# Substitutions in a nanobody against a PknH-like domain

The starting design was a 122-residue nanobody modelled against a PknH-like extracellular domain-containing protein from Mycobacteroides. Every structure and binding outcome described here came from computation, and none from measurement.

Target sequence: MVANSAVNTLLLAPATINTIMGTTNLVAPPSETYSRALRPGTFTPQECAGSFLPGEDNTYSAFNGGPSGIAVQAIHEPVSPRSHNVLQVVSTFADADAARKFFDQRVADWGSCDGKIVTLRNDDGSADKARIGPTSVKEDINYLTVTNPDPAADGMVCQRAITTVANVVIDTRTCAKDITTQAIDIARQIRQTVH

Starting nanobody: QVQLQESGGGLVQAGGSLRLSCAASGTTVIPYFSGWYRQAPGKERELVAGIFSDGSTRYADSVKGRFTISRDNAKNTVYLQMNSLKPEDTAVYYCAVGLSKRPSLSPFGSYWGQGTQVTVSS

Folding the sequences together gives this model.
């Protein structure tokens, strides 16, 4: 079992993320590392927010007020242009049953959002649209692909992955042009560190 | 849908000037970030100049003092004034915008133009 105060120790180091992404220069800015869920703006439909963004606050807090502990970290190039975006979210719950129930609800929501377009209206007035792909499983890790429905898009794709182990839920997203299994690989490596 | 149209590229002699324009259509949102990037054959794409919604700017060291980025919010257009051009400035120049302050959260808010060729002859 992982103590709430140790949840941040489960995050993979930037060097490990670079290895997984096939890059050398990605960083984790301190200003984008959080001990709380993310509040980027308003999702429509809200029930699909978790399919796009790991650690989204309305989704997480709707389950019994949310996890007992949480760590969120963004990893990307230090300056523009950013061609790789990684989110690692790890959460701790009171026990393994609570973590499993939270995970099961996220997977159910993912399934109900297959094929839907989700709109994020950010706090700064900007908007983004995402098409949610079907959910699949590899190595006991649930994953899906999120695409930009705008035909002018530059080919960036996001992979979401989620899994649970002991009292921990691991919820990841990787975005790049050449996504294959990177979000799954991050989730797997975090899972392997939980005893 | 958002589209970016570059114009103003071409052939110019060393020491000359060009002004690049990038007009955004399909949105009324003023981008948080607008930038000009360039890619020479066999090289990686690099940031040349950027301008943020608060008016602050960034420049590659190789162009400081020669290039100026500016933005007309009414026209949703960003400009790159390129003076004292050198053969080393030869590249395809791309316009890009990021609509979100937090692209780590909303990664699909970045858009790119198709590019305009700039060739500086010696």
């Amino acid at each position: 079992m992982v103590a709430n105060s140790a949840v941040n120790t489960l995050l993979l180091a930037p060097a490990t993320i670079n290895t997984i992404m096939g890059t050398t220069n990605l960083v984790a800015p301190p200003s984008e590392t959080y001990s709380r869920a993310l509040r980027p703006g308003t999702f429509t439909p809200q029930e699909c927010a978790g399919s796009f963004l790991p650690g989204e606050d309305n989704t997480y807090s709707a389950f019994n007020g949310g996890p007992s502990g949480i760590a969120v970290q963004a990893i990307h190039e230090p300056v523009s242009p950013r061609s790789h975006n990684v989110l690692q979210v790890v959460s701790t719950f009171a026990d393994a049953d609570a973590a499993r129930k939270f995970f099961d609800q996220r997977v159910a929501d993912w399934g109900s959002c297959d094929g839907k377009i989700v709109t994020l209206r950010n706090d700064d007035g900007s908007a983004d649209k995402a098409r949610i792909g079907p959910t699949s499983v590899k190595e006991d890790i649930n994953y899906l692909t999120v695409t930009n429905p705008d035909p002018a898009a530059d080919g960036m794709v996001c992979q979401r992955a989620i899994t649970t182990v002991a009292n921990v839920v691991i919820d990841t997203r990787t975005c790049a042009k050449d996504i294959t299994t990177q979000a799954i690989d991050i989730a797997r490596q975090i899972r392997q560190t939980v005893h | 849908q958002v589209q970016l149209q570059e114009s103003g590229g071409g052939l110019v002699q060393a020491g000359g000037s060009l002004r690049l324009s990038c007009a955004a259509s399909g949105t009324t949102v003023i981008p948080y970030f607008s930038g000009w990037y360039r890619q020479a054959p066999g090289k990686e794409r690099e940031l040349v100049a950027g301008i943020f919604s608060d008016g602050s700017t960034r420049y590659a060291d190789s162009v400081k003092g020669r290039f100026t980025i500016s933005r007309d919010n009414a026209k949703n257009t960003v400009y790159l004034q390129m003076n004292s051009l050198k053969p080393e400035d030869t590249a395809v120049y791309y316009c890009a915008v990021g609509l979100s302050k937090r692209p780590s959260l909303s990664p699909f808010g970045s858009y790119w133009g198709q590019g305009t060729q700039v060739t500086v002859s010696s």

Residues are numbered sequentially along each chain, without an antibody numbering scheme.

The binder sat mainly on its third binding loop, CDR3. Its Phe108 nestled among target Phe52, Ala130, Val146, Met156 and Cys158, while Pro107 rested on target Phe52, Arg173 and Cys175, and Leu105 on target Leu38 and Pro40. Binder Arg102, Ser104 and Ser106 added polar contacts, and the loop's backbone hydrogen-bonded to target Arg173. Outside CDR3, binder Phe33, Tyr37 and Trp112 lay along target Ser80 and Pro81.

## Round 1: p.Pro103Arg/p.Pro107Val

When p.Pro103Arg/p.Pro107Val was made, predicted binding was far worse than for the starting design. Binder Pro103 had leaned on target Arg82, and Pro107 on the patch around target Phe52. The variant could not be placed reliably. Proline restricts the backbone, so losing both may have loosened the loop.

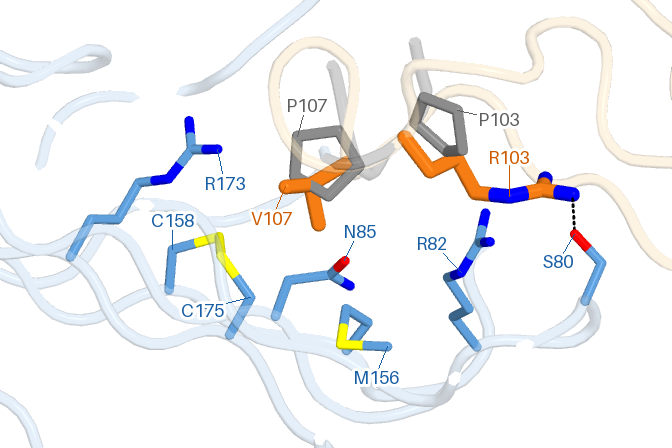
Binder p.Pro103Arg/p.Pro107Val near target Arg82, Arg173 and Cys175, with old side chains gray, new ones orange and target residues blue. Each close-up shows one of several predicted models, with close polar atoms joined by dashes; the text follows the consensus of the predictions, so the two can differ.

## Round 2: p.Pro103Val/p.Ser104Val

Consider p.Pro103Val/p.Ser104Val, which worsened predicted binding. Binder Val103 still touched target Arg82. Val104 exchanged serine's hydrogen bonds to target Glu32 and His76 for packing against Ala74 and Leu87, and binder Arg102 lost its bond to the target Pro40 backbone. Neither substitution could be blamed alone.

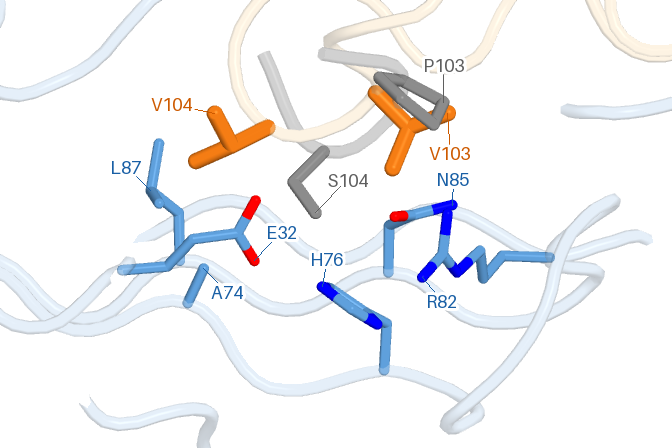
Binder p.Pro103Val/p.Ser104Val beside target Glu32, Ala74, His76, Arg82 and Leu87.

## Round 3: p.Ser100Gly

According to the prediction, p.Ser100Gly bound worse than the best design so far. Binder Ser100 had only grazed target Asn122, Asp124 and Ser126, yet the variant had no dependable placement. Those contacts did not explain the loss, though glycine's flexibility might.

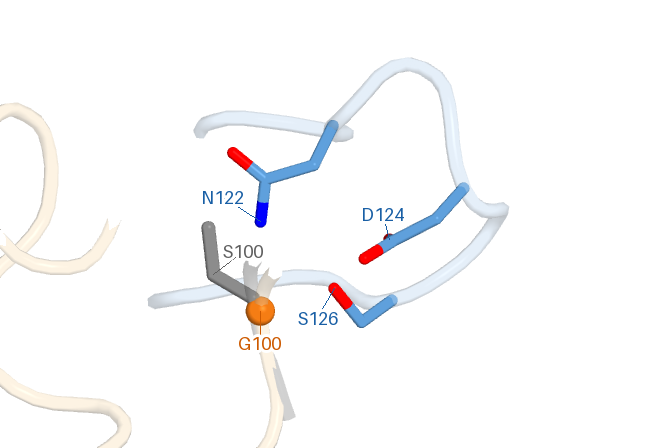
Binder p.Ser100Gly near target Asn122, Asp124 and Ser126.

## Round 4: p.Arg102Tyr/p.Pro103Tyr/p.Ser104Asn

The p.Arg102Tyr/p.Pro103Tyr/p.Ser104Asn variant was expected to bind far worse. Binder Arg102 had formed a salt bridge with target Asp123, which uncharged tyrosine cannot reproduce. With its neighbours also changed and the resulting complex uncertain, that was only one possible cause.

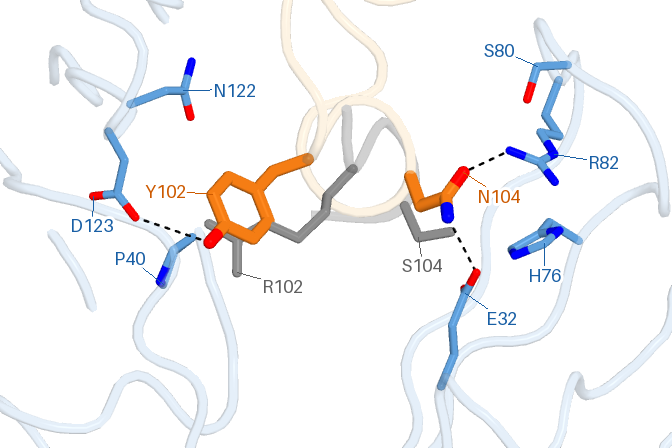
Binder p.Arg102Tyr/p.Ser104Asn with target Glu32, Pro40, His76 and Asp123.

## Round 5: p.Ser104Arg/p.Ser106Lys

The takeaway for p.Ser104Arg/p.Ser106Lys was that computed binding deteriorated sharply. Binder Ser104 had hydrogen-bonded to target Glu32 and His76, and Ser106 to target Asp128. Positive charges might seem suited to the acidic partners, but no convincing complex emerged, perhaps because the long side chains lacked room.

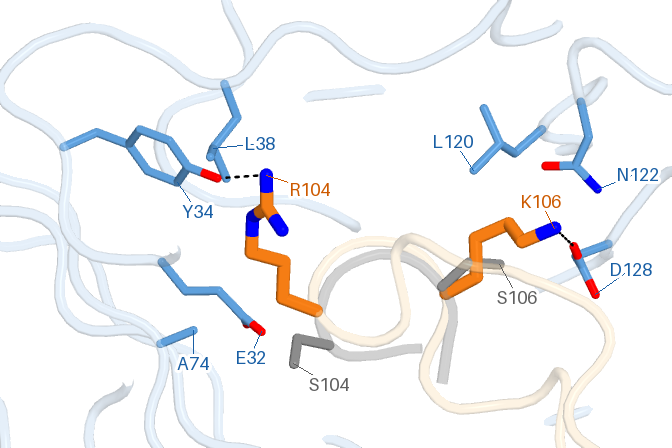
Binder p.Ser104Arg/p.Ser106Lys among target Glu32, Leu38, Leu120 and Asp128.

## Round 6: p.Pro103Lys

Modelled binding after p.Pro103Lys deteriorated. The binder's proline had packed against target Arg82, whereas the lysine variant's position was unresolved. This single substitution suggested that the proline itself mattered, plausibly by shaping the loop.

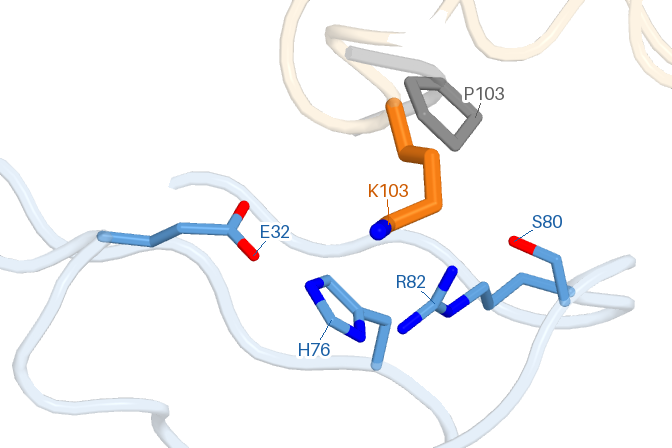
Binder p.Pro103Lys near target Glu32, His76, Ser80 and Arg82.

## Round 7: p.Phe33Lys/p.Ser106His/p.Pro107Glu

With p.Phe33Lys/p.Ser106His/p.Pro107Glu in place, the nanobody was predicted to bind far worse. The original residues had met target Ser80, Asp128 and the Phe52 patch, respectively, and no new contacts could be trusted. Burying glutamate against that largely nonpolar patch would probably be costly.

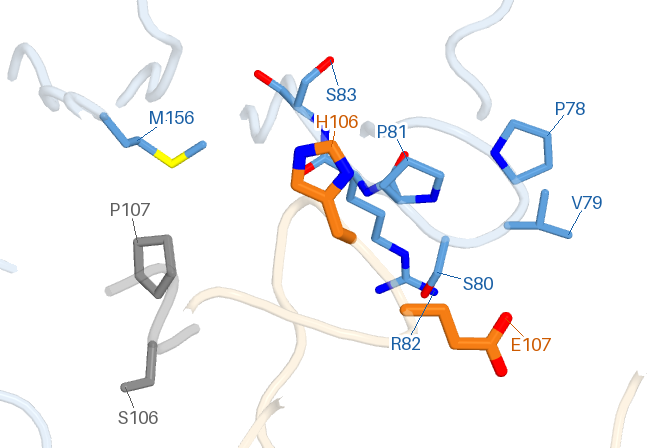
Binder p.Ser106His/p.Pro107Glu, overlaid on the earlier design's pose, near target Ser80, Pro81, Arg82 and Met156.

## Round 8: p.Arg102Phe/p.Phe108Ile

Consider p.Arg102Phe/p.Phe108Ile, which greatly weakened predicted binding and left the binder's orientation unclear. Isoleucine may have been too small for the pocket that binder Phe108 filled between target Phe52, Val146 and Cys158. However, the charge that paired with target Asp123 was removed too.

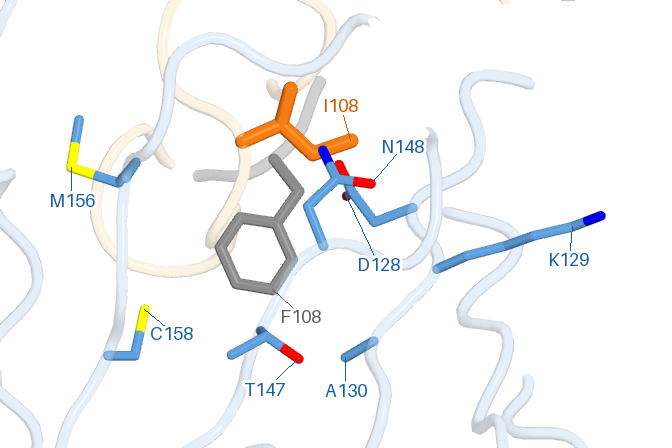
Binder p.Phe108Ile among target Ala130, Thr147, Asn148, Met156 and Cys158.

## Round 9: p.Arg102Ile/p.Ser104Asn

By the prediction, p.Arg102Ile/p.Ser104Asn bound far worse than the best design so far, still the starting one. The replaced residues had bonded to target Pro40, Asp123, Glu32 and His76, and the variant found no clear seat. Keeping binder Pro103, unlike in round 4, was not enough to protect the loop's fit.

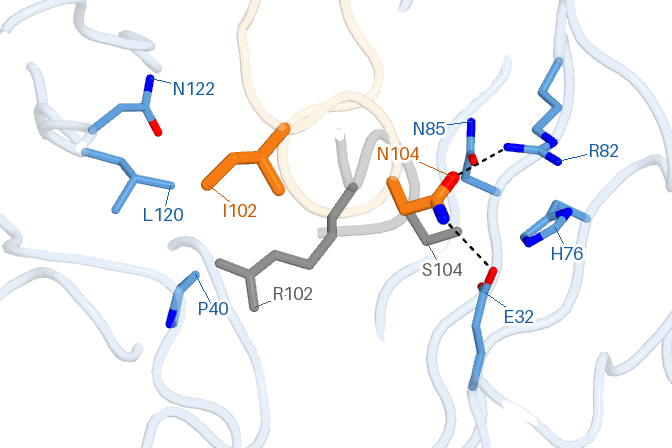
Binder p.Arg102Ile/p.Ser104Asn beside target Glu32, Pro40 and His76.

## Round 10: p.Val29Arg

The p.Val29Arg variant was expected to bind better. In the binder's first loop, CDR1, valine had merely brushed target Gly125 and Ser126. Arginine reached further, hydrogen-bonding to the target Ala127 backbone and forming a salt bridge with Asp128. Its length and charge likely explained the gain, and this became the best design so far.

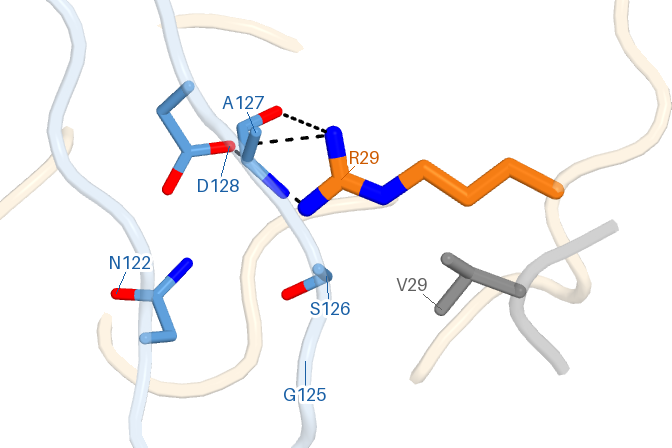
Binder p.Val29Arg with target Gly125, Ser126, Ala127 and Asp128.

## Round 11: p.Ser104Gln/p.Tyr111Ile

For p.Ser104Gln/p.Tyr111Ile, the takeaway was a large fall in predicted binding. Binder Gln104 touched target Ala74 but lacked serine's hydrogen bonds to Glu32, His76 and Arg82. Binder Tyr111 had bonded to target Asp150 and rested on Ala153, whereas isoleucine only skimmed Asp154. Either loss could have mattered.

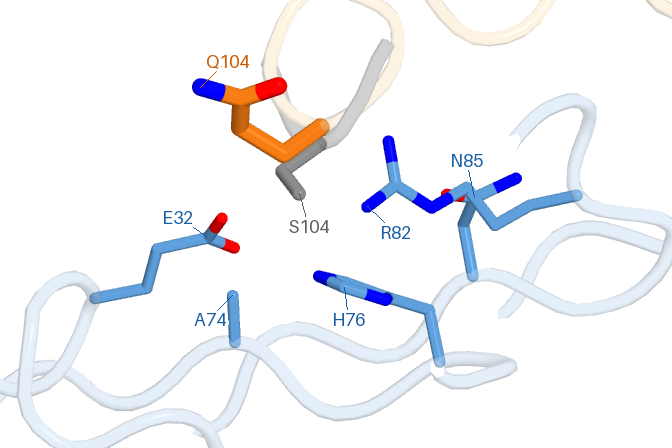
Binder p.Ser104Gln near target Glu32, Ala74, His76 and Arg82.

## Round 12: p.Arg29Ser/p.Ser104Val/p.Ser110Leu

Computed binding after p.Arg29Ser/p.Ser104Val/p.Ser110Leu improved, and all three were carried forward. Where binder Ser110 had made little contact, leucine lay against target Pro81 and its backbone bonded to Asp154. Binder Val104 traded serine's side-chain hydrogen bonds for contact with target Leu87, keeping the backbone bond to Arg173. Binder Ser29 touched target Gly125, without the salt bridge.

The nanobody also shifted: its Val2 engaged target Asp150, while its Tyr37 left target Pro81. New nonpolar packing and backbone bonds may have outweighed the losses, but no single substitution could be credited.

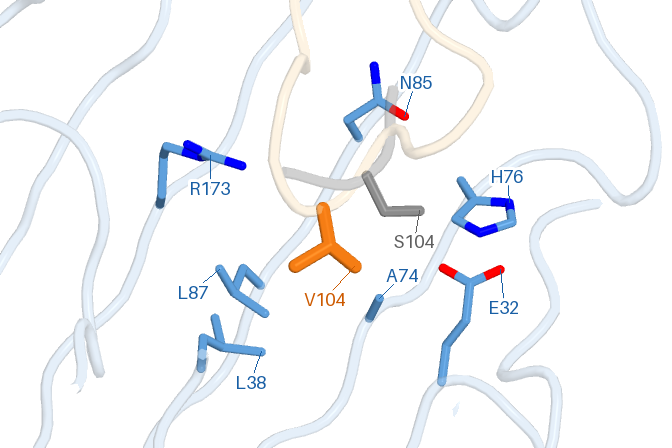
Binder p.Ser104Val among target Glu32, His76, Leu87 and Arg173.

## Round 13: p.Thr28Lys/p.Tyr32Phe/p.Leu110Phe

When p.Thr28Lys/p.Tyr32Phe/p.Leu110Phe was made, predicted binding became far worse. Binder Lys28 lost threonine's faint contacts, and Phe32, like tyrosine, grazed target Ser80. Binder Phe110 still met target Pro81 and Asp154, though with reduced hydrogen bonding. Elsewhere, binder Pro107 lost its backbone bond to target Asn85, hinting at a disturbed loop.

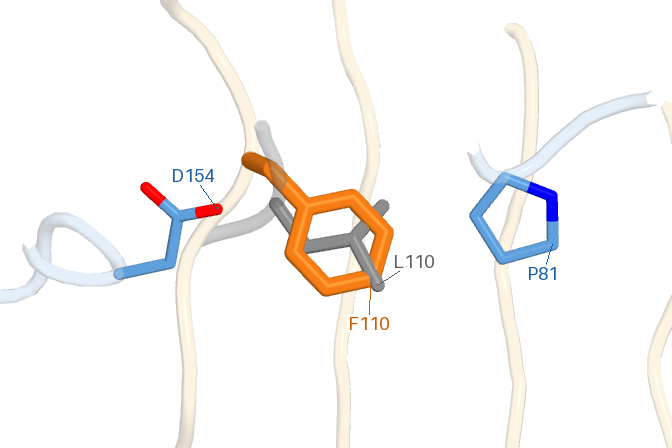
Binder p.Leu110Phe beside target Pro81 and Asp154.

## Round 14: p.Thr28Lys/p.Tyr32Phe/p.Ser106Asn

Consider p.Thr28Lys/p.Tyr32Phe/p.Ser106Asn, which made modelled binding much worse. Binder Asn106 preserved the hydrogen bond to target Asp128 and added packing there, while binder positions 28 and 32 remained marginal. The contacts did not explain this result.

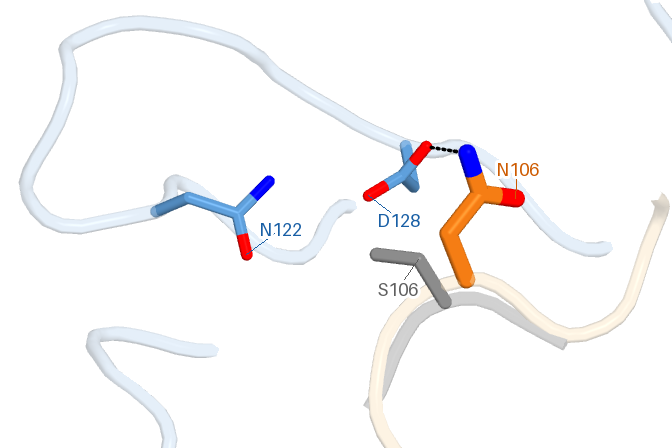
Binder p.Ser106Asn near target Asn122 and Asp128.

## Round 15: p.Thr28Lys/p.Ser29Arg

According to the prediction, p.Thr28Lys/p.Ser29Arg bound better than the best design so far, and both substitutions were kept. Binder Arg29 replaced serine's contact at target Gly125 with packing against Ser126 and the restored Asp128 salt bridge. Binder Tyr32 and Phe52 also settled against target Ser80 and Pro81, respectively.

Lys28 made no lasting contact, so arginine, tested alone in round 10, was the likelier contributor. Lysine's presence here also turned suspicion for rounds 13 and 14 toward their other substitutions, including the shared p.Tyr32Phe.

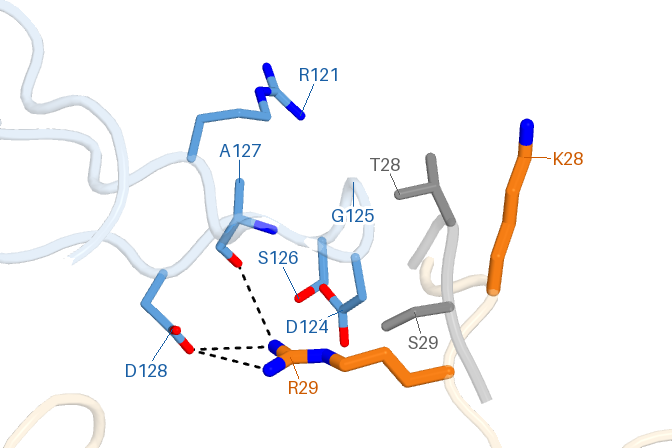
Binder p.Thr28Lys/p.Ser29Arg with target Arg121, Gly125, Ser126 and Asp128.

## Round 16: p.Gly109Met/p.Tyr111Phe

The p.Gly109Met/p.Tyr111Phe variant was expected to bind far worse. Binder Tyr111 had hydrogen-bonded to target Asn148 and lain across Asp150, Ala152 and Ala153, while Gly109 had lightly touched target Asp154 and Met156. Neither replacement held a stable contact. The missing hydroxyl or methionine's bulk may have displaced this stretch.

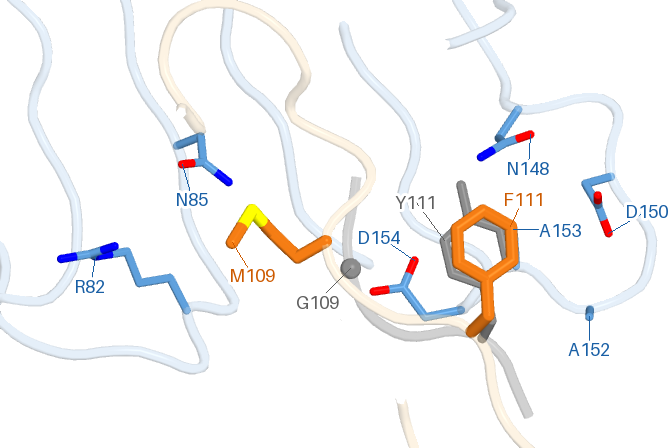
Binder p.Gly109Met/p.Tyr111Phe near target Asn148, Asp150, Ala153 and Asp154.

## Round 17: p.Arg58Tyr/p.Pro107Arg/p.Gly109Leu

The takeaway for p.Arg58Tyr/p.Pro107Arg/p.Gly109Leu was much poorer predicted binding, with no credible bound arrangement. Binder Arg58 and Gly109 had scarcely met the target, but Pro107 had fitted against target Phe52, Cys158, Arg173 and Cys175. Arginine there could have brought crowding and charge repulsion, although its effect was not isolated.

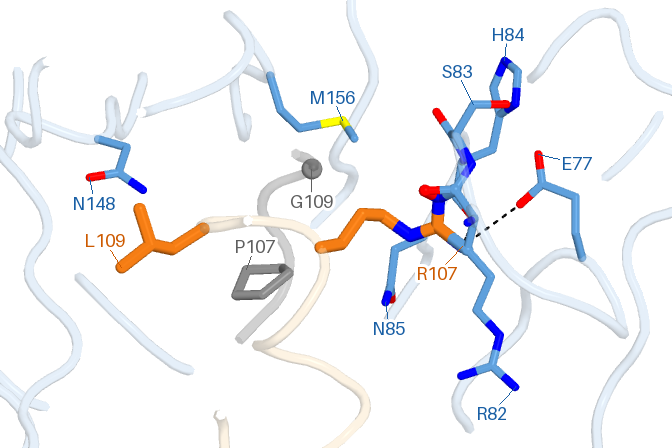
Binder p.Pro107Arg/p.Gly109Leu with target Arg82, Asn85, Asn148 and Met156.

## The final design and the target's preferences

The overall best came from round 15. It carried p.Thr28Lys/p.Val29Arg/p.Ser104Val/p.Ser110Leu and was predicted to bind far better than the start, with a confidently modelled interface.

Final nanobody: QVQLQESGGGLVQAGGSLRLSCAASGTKRIPYFSGWYRQAPGKERELVAGIFSDGSTRYADSVKGRFTISRDNAKNTVYLQMNSLKPEDTAVYYCAVGLSKRPVLSPFGLYWGQGTQVTVSS

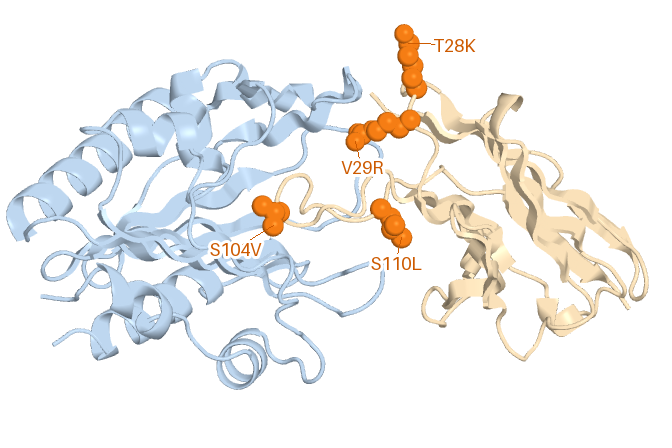
The whole final complex, with the target pale blue, the binder pale orange and side chains differing from the start as orange spheres.

The predictions favored an interface carried by CDR3: prolines at binder positions 103 and 107, Leu105 against target Pro40 and Leu120, and aromatic Phe108 in the pocket beside target Phe52. Small side chains suited position 104 (serine or valine) and position 106 (serine, bonded to target Asp128).

Around that core, they favored a long, positive arginine at binder position 29 reaching target Asp128, a nonpolar leucine at 110 against target Pro81, and tyrosine at 111 beside target Asn148. They argued against replacing binder Ser100 or Pro103. Less certainly, because these changes came in combinations, they also argued against replacing binder Tyr32, Arg102, Pro107, Phe108 or Tyr111, and against adding bulk or charge at positions 104, 106 and 109.